# Fitting a nanobody to the helices of sigma-24

A surface that mixes oily patches with charged side chains asks a binder to bury the former without stranding the latter. That was the problem on this helical face of the bacterial RNA polymerase subunit sigma-24. All structures and binding outcomes here came from computation, not measurement.

Target: MNFTDNIPDDVSVINNTLRGNINSFEILIDRYQDHVSRIVRNHVPRDEAPEVAHDTFVRAYQSLGGFKGTGPFKHWLAKIAIRCCHDFWRGYYQNRENLAGPLPDECRDWVDHCLSDQSAEQEAARVEARDLLQWALGQLSASERTVLTLTHLNEYSAAEAAELLDWSVIRIKVQAHRARKKLRKILAEILPQGIA

Starting nanobody: QVQLQESGGGLVQAGGSLRLSCAVSGSNFAVFFTDWYRQAPGKQRELVASLMGSRPTEYADSVKGRFTITRDNAKNTVYLQMNSLKPEDTAVYYCHALALRPENPQERYNYWGQGTQVTVSS

Backbone model:
Amino acid sequence: MNFTDNIPDDVSVINNTLRGNINSFEILIDRYQDHVSRIVRNHVPRDEAPEVAHDTFVRAYQSLGGFKGTGPFKHWLAKIAIRCCHDFWRGYYQNRENLAGPLPDECRDWVDHCLSDQSAEQEAARVEARDLLQWALGQLSASERTVLTLTHLNEYSAAEAAELLDWSVIRIKVQAHRARKKLRKILAEILPQGIA
Amino acid sequence: QVQLQESGGGLVQAGGSLRLSCAVSGSNFAVFFTDWYRQAPGKQRELVASLMGSRPTEYADSVKGRFTITRDNAKNTVYLQMNSLKPEDTAVYYCHALALRPENPQERYNYWGQGTQVTVSS
């Protein structure tokens, strides 16, 4: 038995929404909120992540008529999520007071992912390292943080990241290299033994 | 226009339970985000629980494990199940919704209910 009739595809949901069936857009919210939340939580502070996720779906609804259908809706939505995160970081780091503030929780989740610590007896060391790394990530520009997160945390290829940011593949590779080098320099200046 | 009507508040003893309801009515709007807020006398309004689409996304730390936000799409109603109530939960509880209109997609419409009093006696 074919079950496709019980799971409408994205294009049909989008078309119903554009025809004025307002409730159809909620199908896309429920379908993709984990995807959006994952992107947002990896890019912005935990306390800000729900609002940035909401803004993502609001902007997606407002811009839905501009979806051309030339690629997956999931990727189109990811571009909006990344722009919302990028705009958050531009506002965050334009306020010089935030440079001295506490590390965002979602940066801590990102550090936990990178550290891959499964041991309870290493929890205290992991927390300290996470706090320092998250603070250092906060010193990067919005573009530098976004490129690094896309290519190293979310595991997008350079080609995929280029499509998402509307950049060349070469620009992605260069910016990722520069972001990683800058992060290493920042960490070397604040850690007792430095990082090579 | 969208209207939000809270109900289900009242007086309850500590350890008791209440279920708040927020009935959502209106046309030509999409309500994708609904929240419960509360405000105790002399304090600022604080977020209690958030629902994005049909799934909960956030709870205040003070209510985690005791409160549950849900939605019944057929009744256009959002619920807050409050268990193991404490005197510090005493407040006016407000339903909040963020709505979008297809005719004015560039605008966001925030709606608030009138509030329902919850009083938890020791």

Numbering is sequential along each chain, not an antibody scheme. A script chose the substitutions, all in the binder, and each step was compared with the baseline, the best design so far.

## Step 1: F33N/M52W/P105H

F33 in CDR1 lay against the target's H54 and V58. M52 in CDR2 contacted target Q33, H54 and F57, and the backbone of P105 in CDR3 hydrogen-bonded to target Q62.

Together, the substitutions badly hurt predicted binding, leaving no reliable docking. Losing an aromatic ring while forcing tryptophan in nearby may have spoiled the fit.

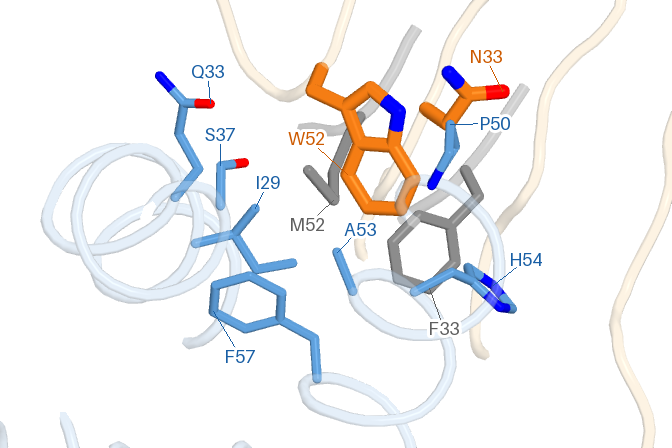
M52W and F33N near target I29, Q33, H54 and F57, with old side chains gray, new ones orange and target residues blue. Here and below, any dashes link polar atoms that lie close in one sampled model; only those that persist from model to model count as bonds in the text.

## Step 2: T34M/N104R/P105I

T34 in CDR1 and N104 in CDR3 had no lasting target contacts, while P105 held its backbone bond to target Q62.

Predicted binding moved sharply downward, and the complex became uncertain. Proline restricts the backbone, so replacing it may have loosened CDR3.

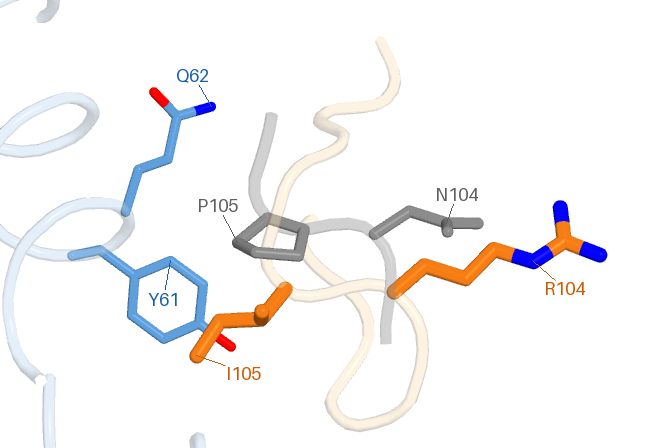
P105I and N104R near target Y61 and Q62.

## Step 3: L100F/R108F

In CDR3, L100 rested on the target's V58 and Y61, and R108 touched target V58 and formed a salt bridge with D55.

When both phenylalanines were introduced, predicted binding declined steeply, with no dependable arrangement. Phenylalanine cannot pair with aspartate, and a ring at 100 may also have fitted poorly.

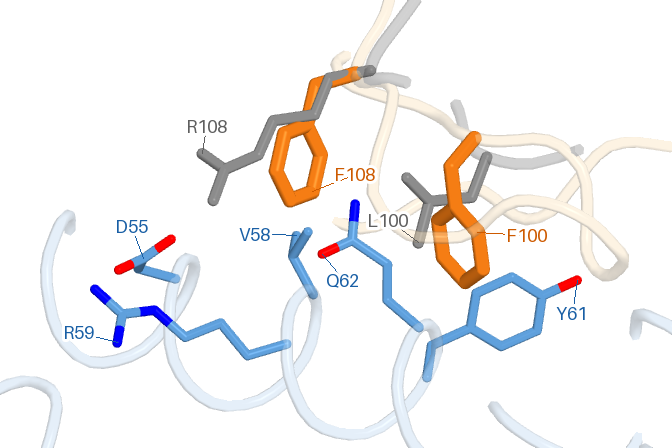
R108F and L100F laid onto the baseline's pose, near target D55, V58 and Y61.

## Step 4: N28E/F29L/G53Y

N28 and F29 in CDR1 made no persistent target contact. G53 in CDR2 grazed the target's E26, I29 and D30.

With these substitutions, the binder's expected engagement was severely impaired, and its placement was unclear. A glycine so close to a helix probably left little room for tyrosine.

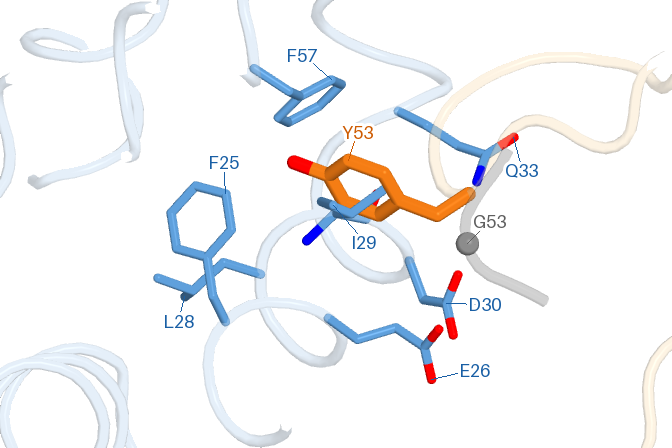
G53Y laid onto the baseline's pose, near target E26, I29 and D30.

## Step 5: F29Y/A30I/R55H

F29 had no regular target partner, and its neighbor A30 touched target I22. R55 in CDR2 lay along target Q33, hydrogen-bonded to the D30 backbone and paired with D34.

This trio greatly lowered predicted affinity, and no convincing complex emerged. Histidine, shorter and mostly neutral, was probably a poor stand-in for arginine beside an acid.

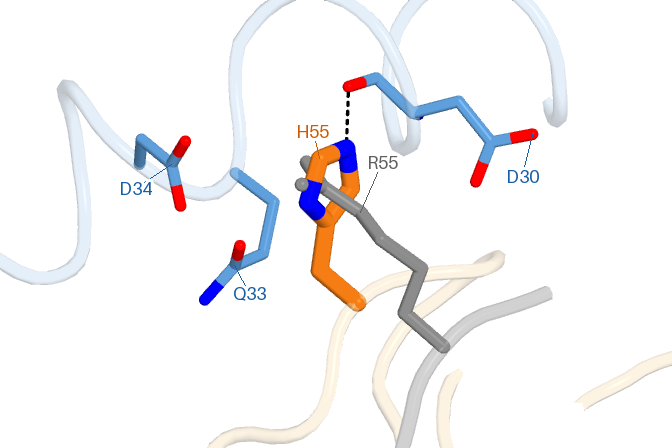
R55H near target D30, Q33 and D34.

## Step 6: V31M/F33L/S54K

V31 in CDR1 had no stable target contact, and F33 met target H54 and V58. S54 in CDR2 hydrogen-bonded to target D30 through both backbone and side chain.

Once these were applied, modelled binding went far down, without a trustworthy pose. Lysine complements aspartate in charge, but may have been too long to replace serine's close-range bond. Leucine also offered less surface than phenylalanine.

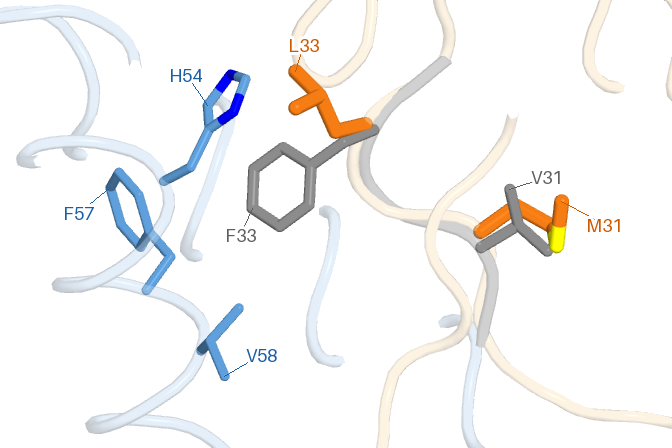
F33L and V31M laid onto the baseline's pose, near target H54, F57 and V58.

## Step 7: M52F/S54D/R101A

M52 nestled among the target's Q33, H54 and F57, S54 bonded to target D30, and R101 in CDR3 brushed target Y61.

The combination did heavy damage to predicted binding, and the docking was unresolved. Aspartate at 54 would have faced another acid, and a rigid ring may not have followed methionine's flexible path.

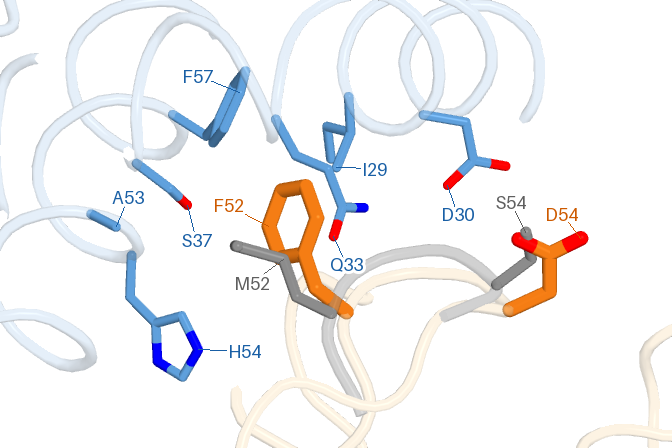
M52F and S54D laid onto the baseline's pose, near target D30, Q33, H54 and F57.

## Step 8: V31T/T57L/L100I

V31 lacked a steady partner, T57 in CDR2 skimmed target Q33, and L100 covered target V58 and Y61.

The direction for predicted binding was plainly downward. L57 now touched target Q33 and P50, T31 still had no partner, and I100 kept target Y61 but traded V58 for I22. Several contacts appeared elsewhere, including a salt bridge from binder D61 to target R46. Isoleucine's branching may have fitted less well, but the contacts did not clearly explain the decline.

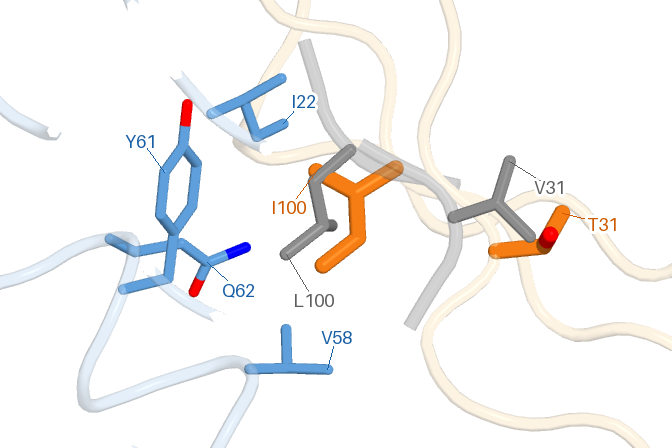
L100I and V31T near target I22, V58, Y61 and Q62.

## Step 9: A30L/P102W

A30 in CDR1 and P102 in CDR3 both leaned on the target's I22.

When they were enlarged, predicted binding fell a long way, and the binder had no credible placement. Two bulky groups converging on one isoleucine probably crowded the site.

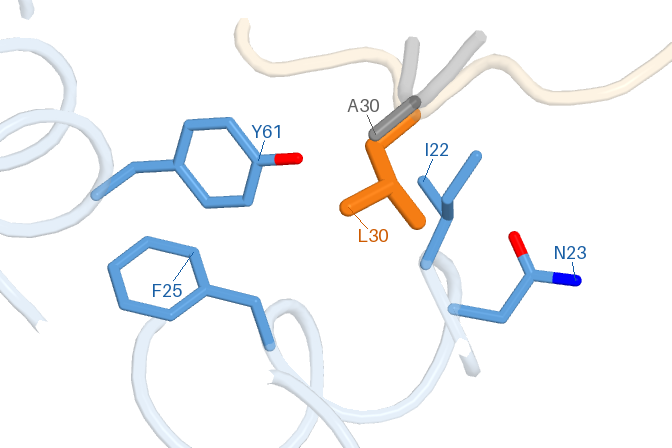
A30L laid onto the baseline's pose, near target I22, N23, F25 and Y61.

## Step 10: F29W/S54R/R108K

F29 was without a target partner, S54 bonded to target D30, and R108 met target D55 and V58.

Taking on these substitutions left expected engagement much weaker and the pose in doubt. Position 54 had now lost out with either charge, suggesting that size and bonding geometry mattered there, although it never changed alone.

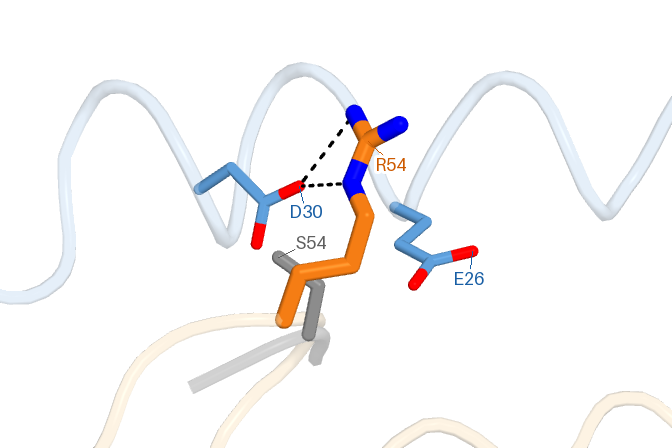
S54R near target E26 and D30.

## Step 11: T57S/E107G

T57 made only glancing contact with target Q33, as did E107 in CDR3 with target Q62.

This pair raised predicted affinity and became the baseline. Both new residues still touched only lightly. Elsewhere, binder E58 reached target P50, binder D61 paired with target R46, and the backbone of binder Q106 bonded to target Q62, while binder F32 lost target E26. Smaller side chains may have let the loops settle closer.

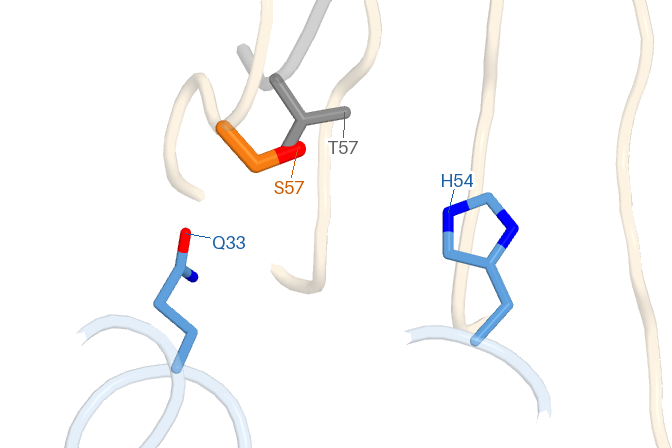
T57S near target Q33 and H54.

## Step 12: M52V/G53H/E58M

In CDR2, M52 contacted the target's Q33, A53, H54 and F57, G53 sat close to target E26, I29 and D30, and E58 touched target P50.

With all three applied, computed binding dropped drastically, and no pose was well supported. Valine probably lacked methionine's reach, while histidine, like tyrosine earlier, may have overfilled position 53.

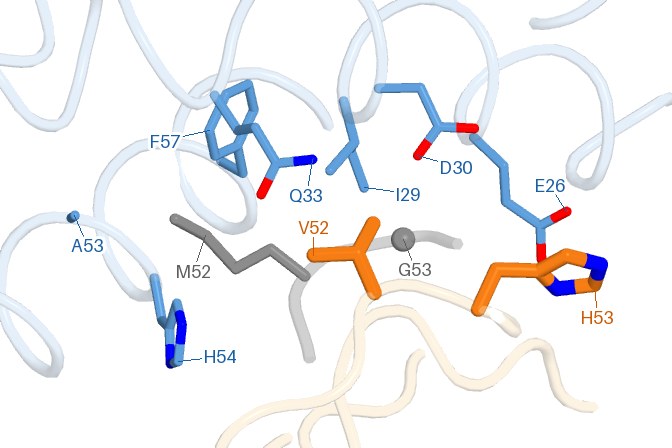
M52V and G53H near target I29, D30, Q33, H54 and F57.

## Step 13: R101S/N104R/N110H

None of these CDR3 residues had a consistent target contact in the baseline.

The set helped predicted binding and was carried forward. Of the three, only S101 reached the target, brushing Y61. Binder F32, L98 and L100 gained target E26, V58 and F25, respectively, while binder F32, F33 and R55 lost packing against target Y61, V58 and D30. The benefit was probably indirect, through loop shape.

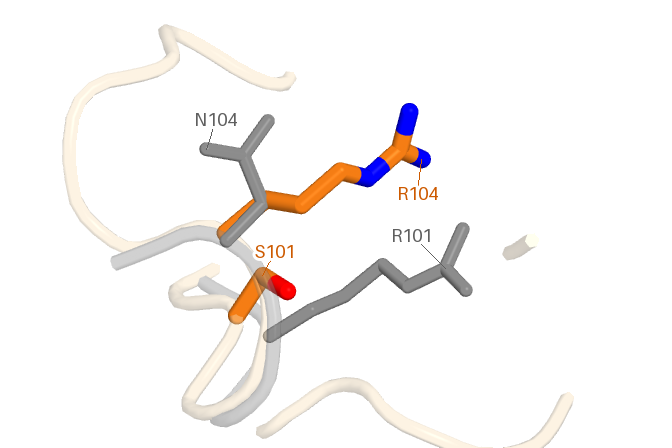
R101S and N104R, with no target residue close enough to draw.

## Step 14: L98T/P102F/R108K

In CDR3, L98 touched target V58 and P102 touched target I22. R108 paired with target D55 but also sat near the like-charged R59.

Predicted binding headed steeply downward. The pose shifted, and none of the new residues held a target contact. Binder F32, D61 and P105 also lost their links to target F25, R46 and Q62. Lysine kept the charge but not the salt bridge, perhaps because the other substitutions displaced the loop.

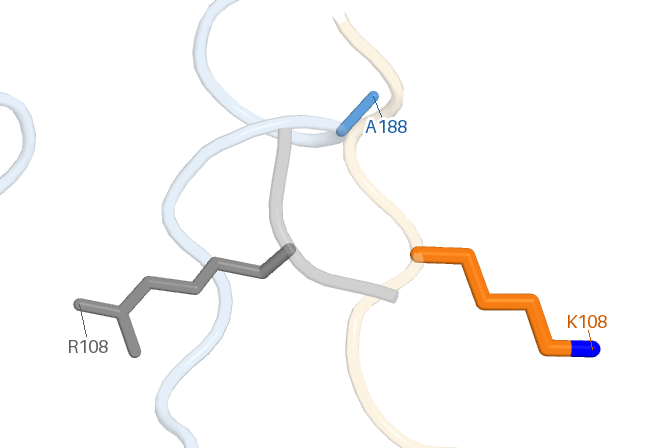
R108K with the old binder laid onto the new pose, near target A188.

## Step 15: N28G/T34M/E58D

N28 and T34 had no lasting target contacts. E58 lay against target P50 and formed a salt bridge with R41.

When these entered the baseline, predicted binding improved, and they were kept. D58 preserved both contacts, G28 and M34 made none, and binder R108 no longer sat near target R59. Relief of that repulsion may have contributed. With T34M and N104R both now tolerated, P105I looked the likeliest cause of the loss in step 2.

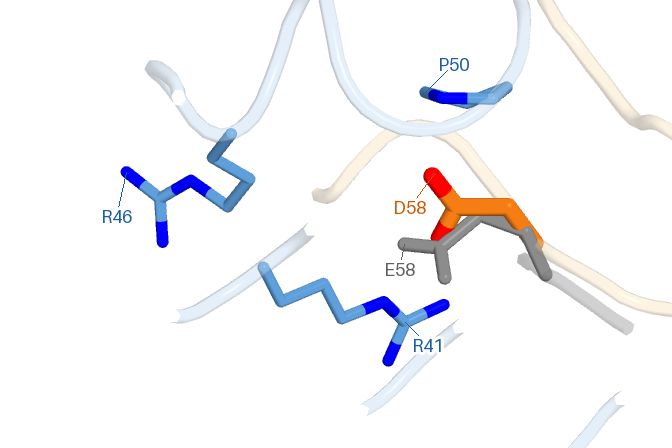
E58D near target R41, R46 and P50.

## Step 16: A30W/L100V

A30 touched target I22, and L100 spanned the target's I22, F25, V58 and Y61.

With this pair, expected engagement was heavily impaired. W30 reached target I22 and Y61, but V100 kept only Y61. Despite some new contacts elsewhere, binder F32 lost target E26 and I29, and binder S57 lost its backbone bond to target R41. Valine was probably too short, and tryptophan may have displaced CDR1.

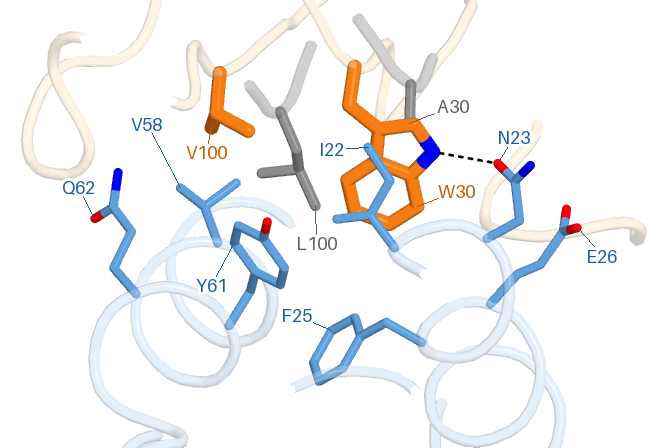
L100V and A30W near target I22, F25, V58 and Y61.

## The resulting design

The best design came from step 15 and carried N28G/T34M/T57S/E58D/R101S/N104R/E107G/N110H. Its predicted binding was far better than the start's, with a confidently modelled interface.

Final sequence: QVQLQESGGGLVQAGGSLRLSCAVSGSGFAVFFMDWYRQAPGKQRELVASLMGSRPSDYADSVKGRFTITRDNAKNTVYLQMNSLKPEDTAVYYCHALALSPERPQGRYHYWGQGTQVTVSS

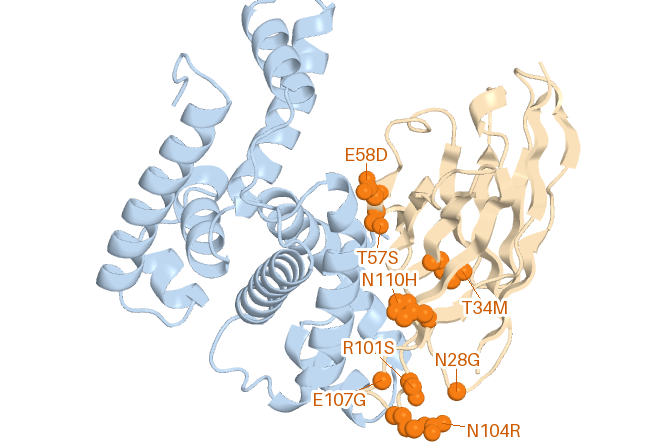
The whole final complex, with the target pale blue, the binder pale orange and side chains that differ from the start as orange spheres.

## What this target wants

The predictions favored closely fitted hydrophobic side chains. Binder F32 and L100 covered the patch around target I22 and F25, compact A30 and P102 flanked it, and L98 met target V58. Binder F33 and flexible M52 lay against target H54 and F57.

Around these, the models favored matched polar partners: binder S54 for target D30, binder R55, R71 and R108 for target D34, E26 and D55, and binder D58 and D61 for target R41 and R46. The binder's backbone from P105 to G107 held target Q62.

Substitutions always came in groups, so individual blame remains an inference. Still, the predictions argued against bulk at binder positions 30, 53 and 102, charge at 54, and replacing F33, M52, R55, L100, P105 or R108. They favored keeping those anchors and adjusting the periphery, often with smaller side chains.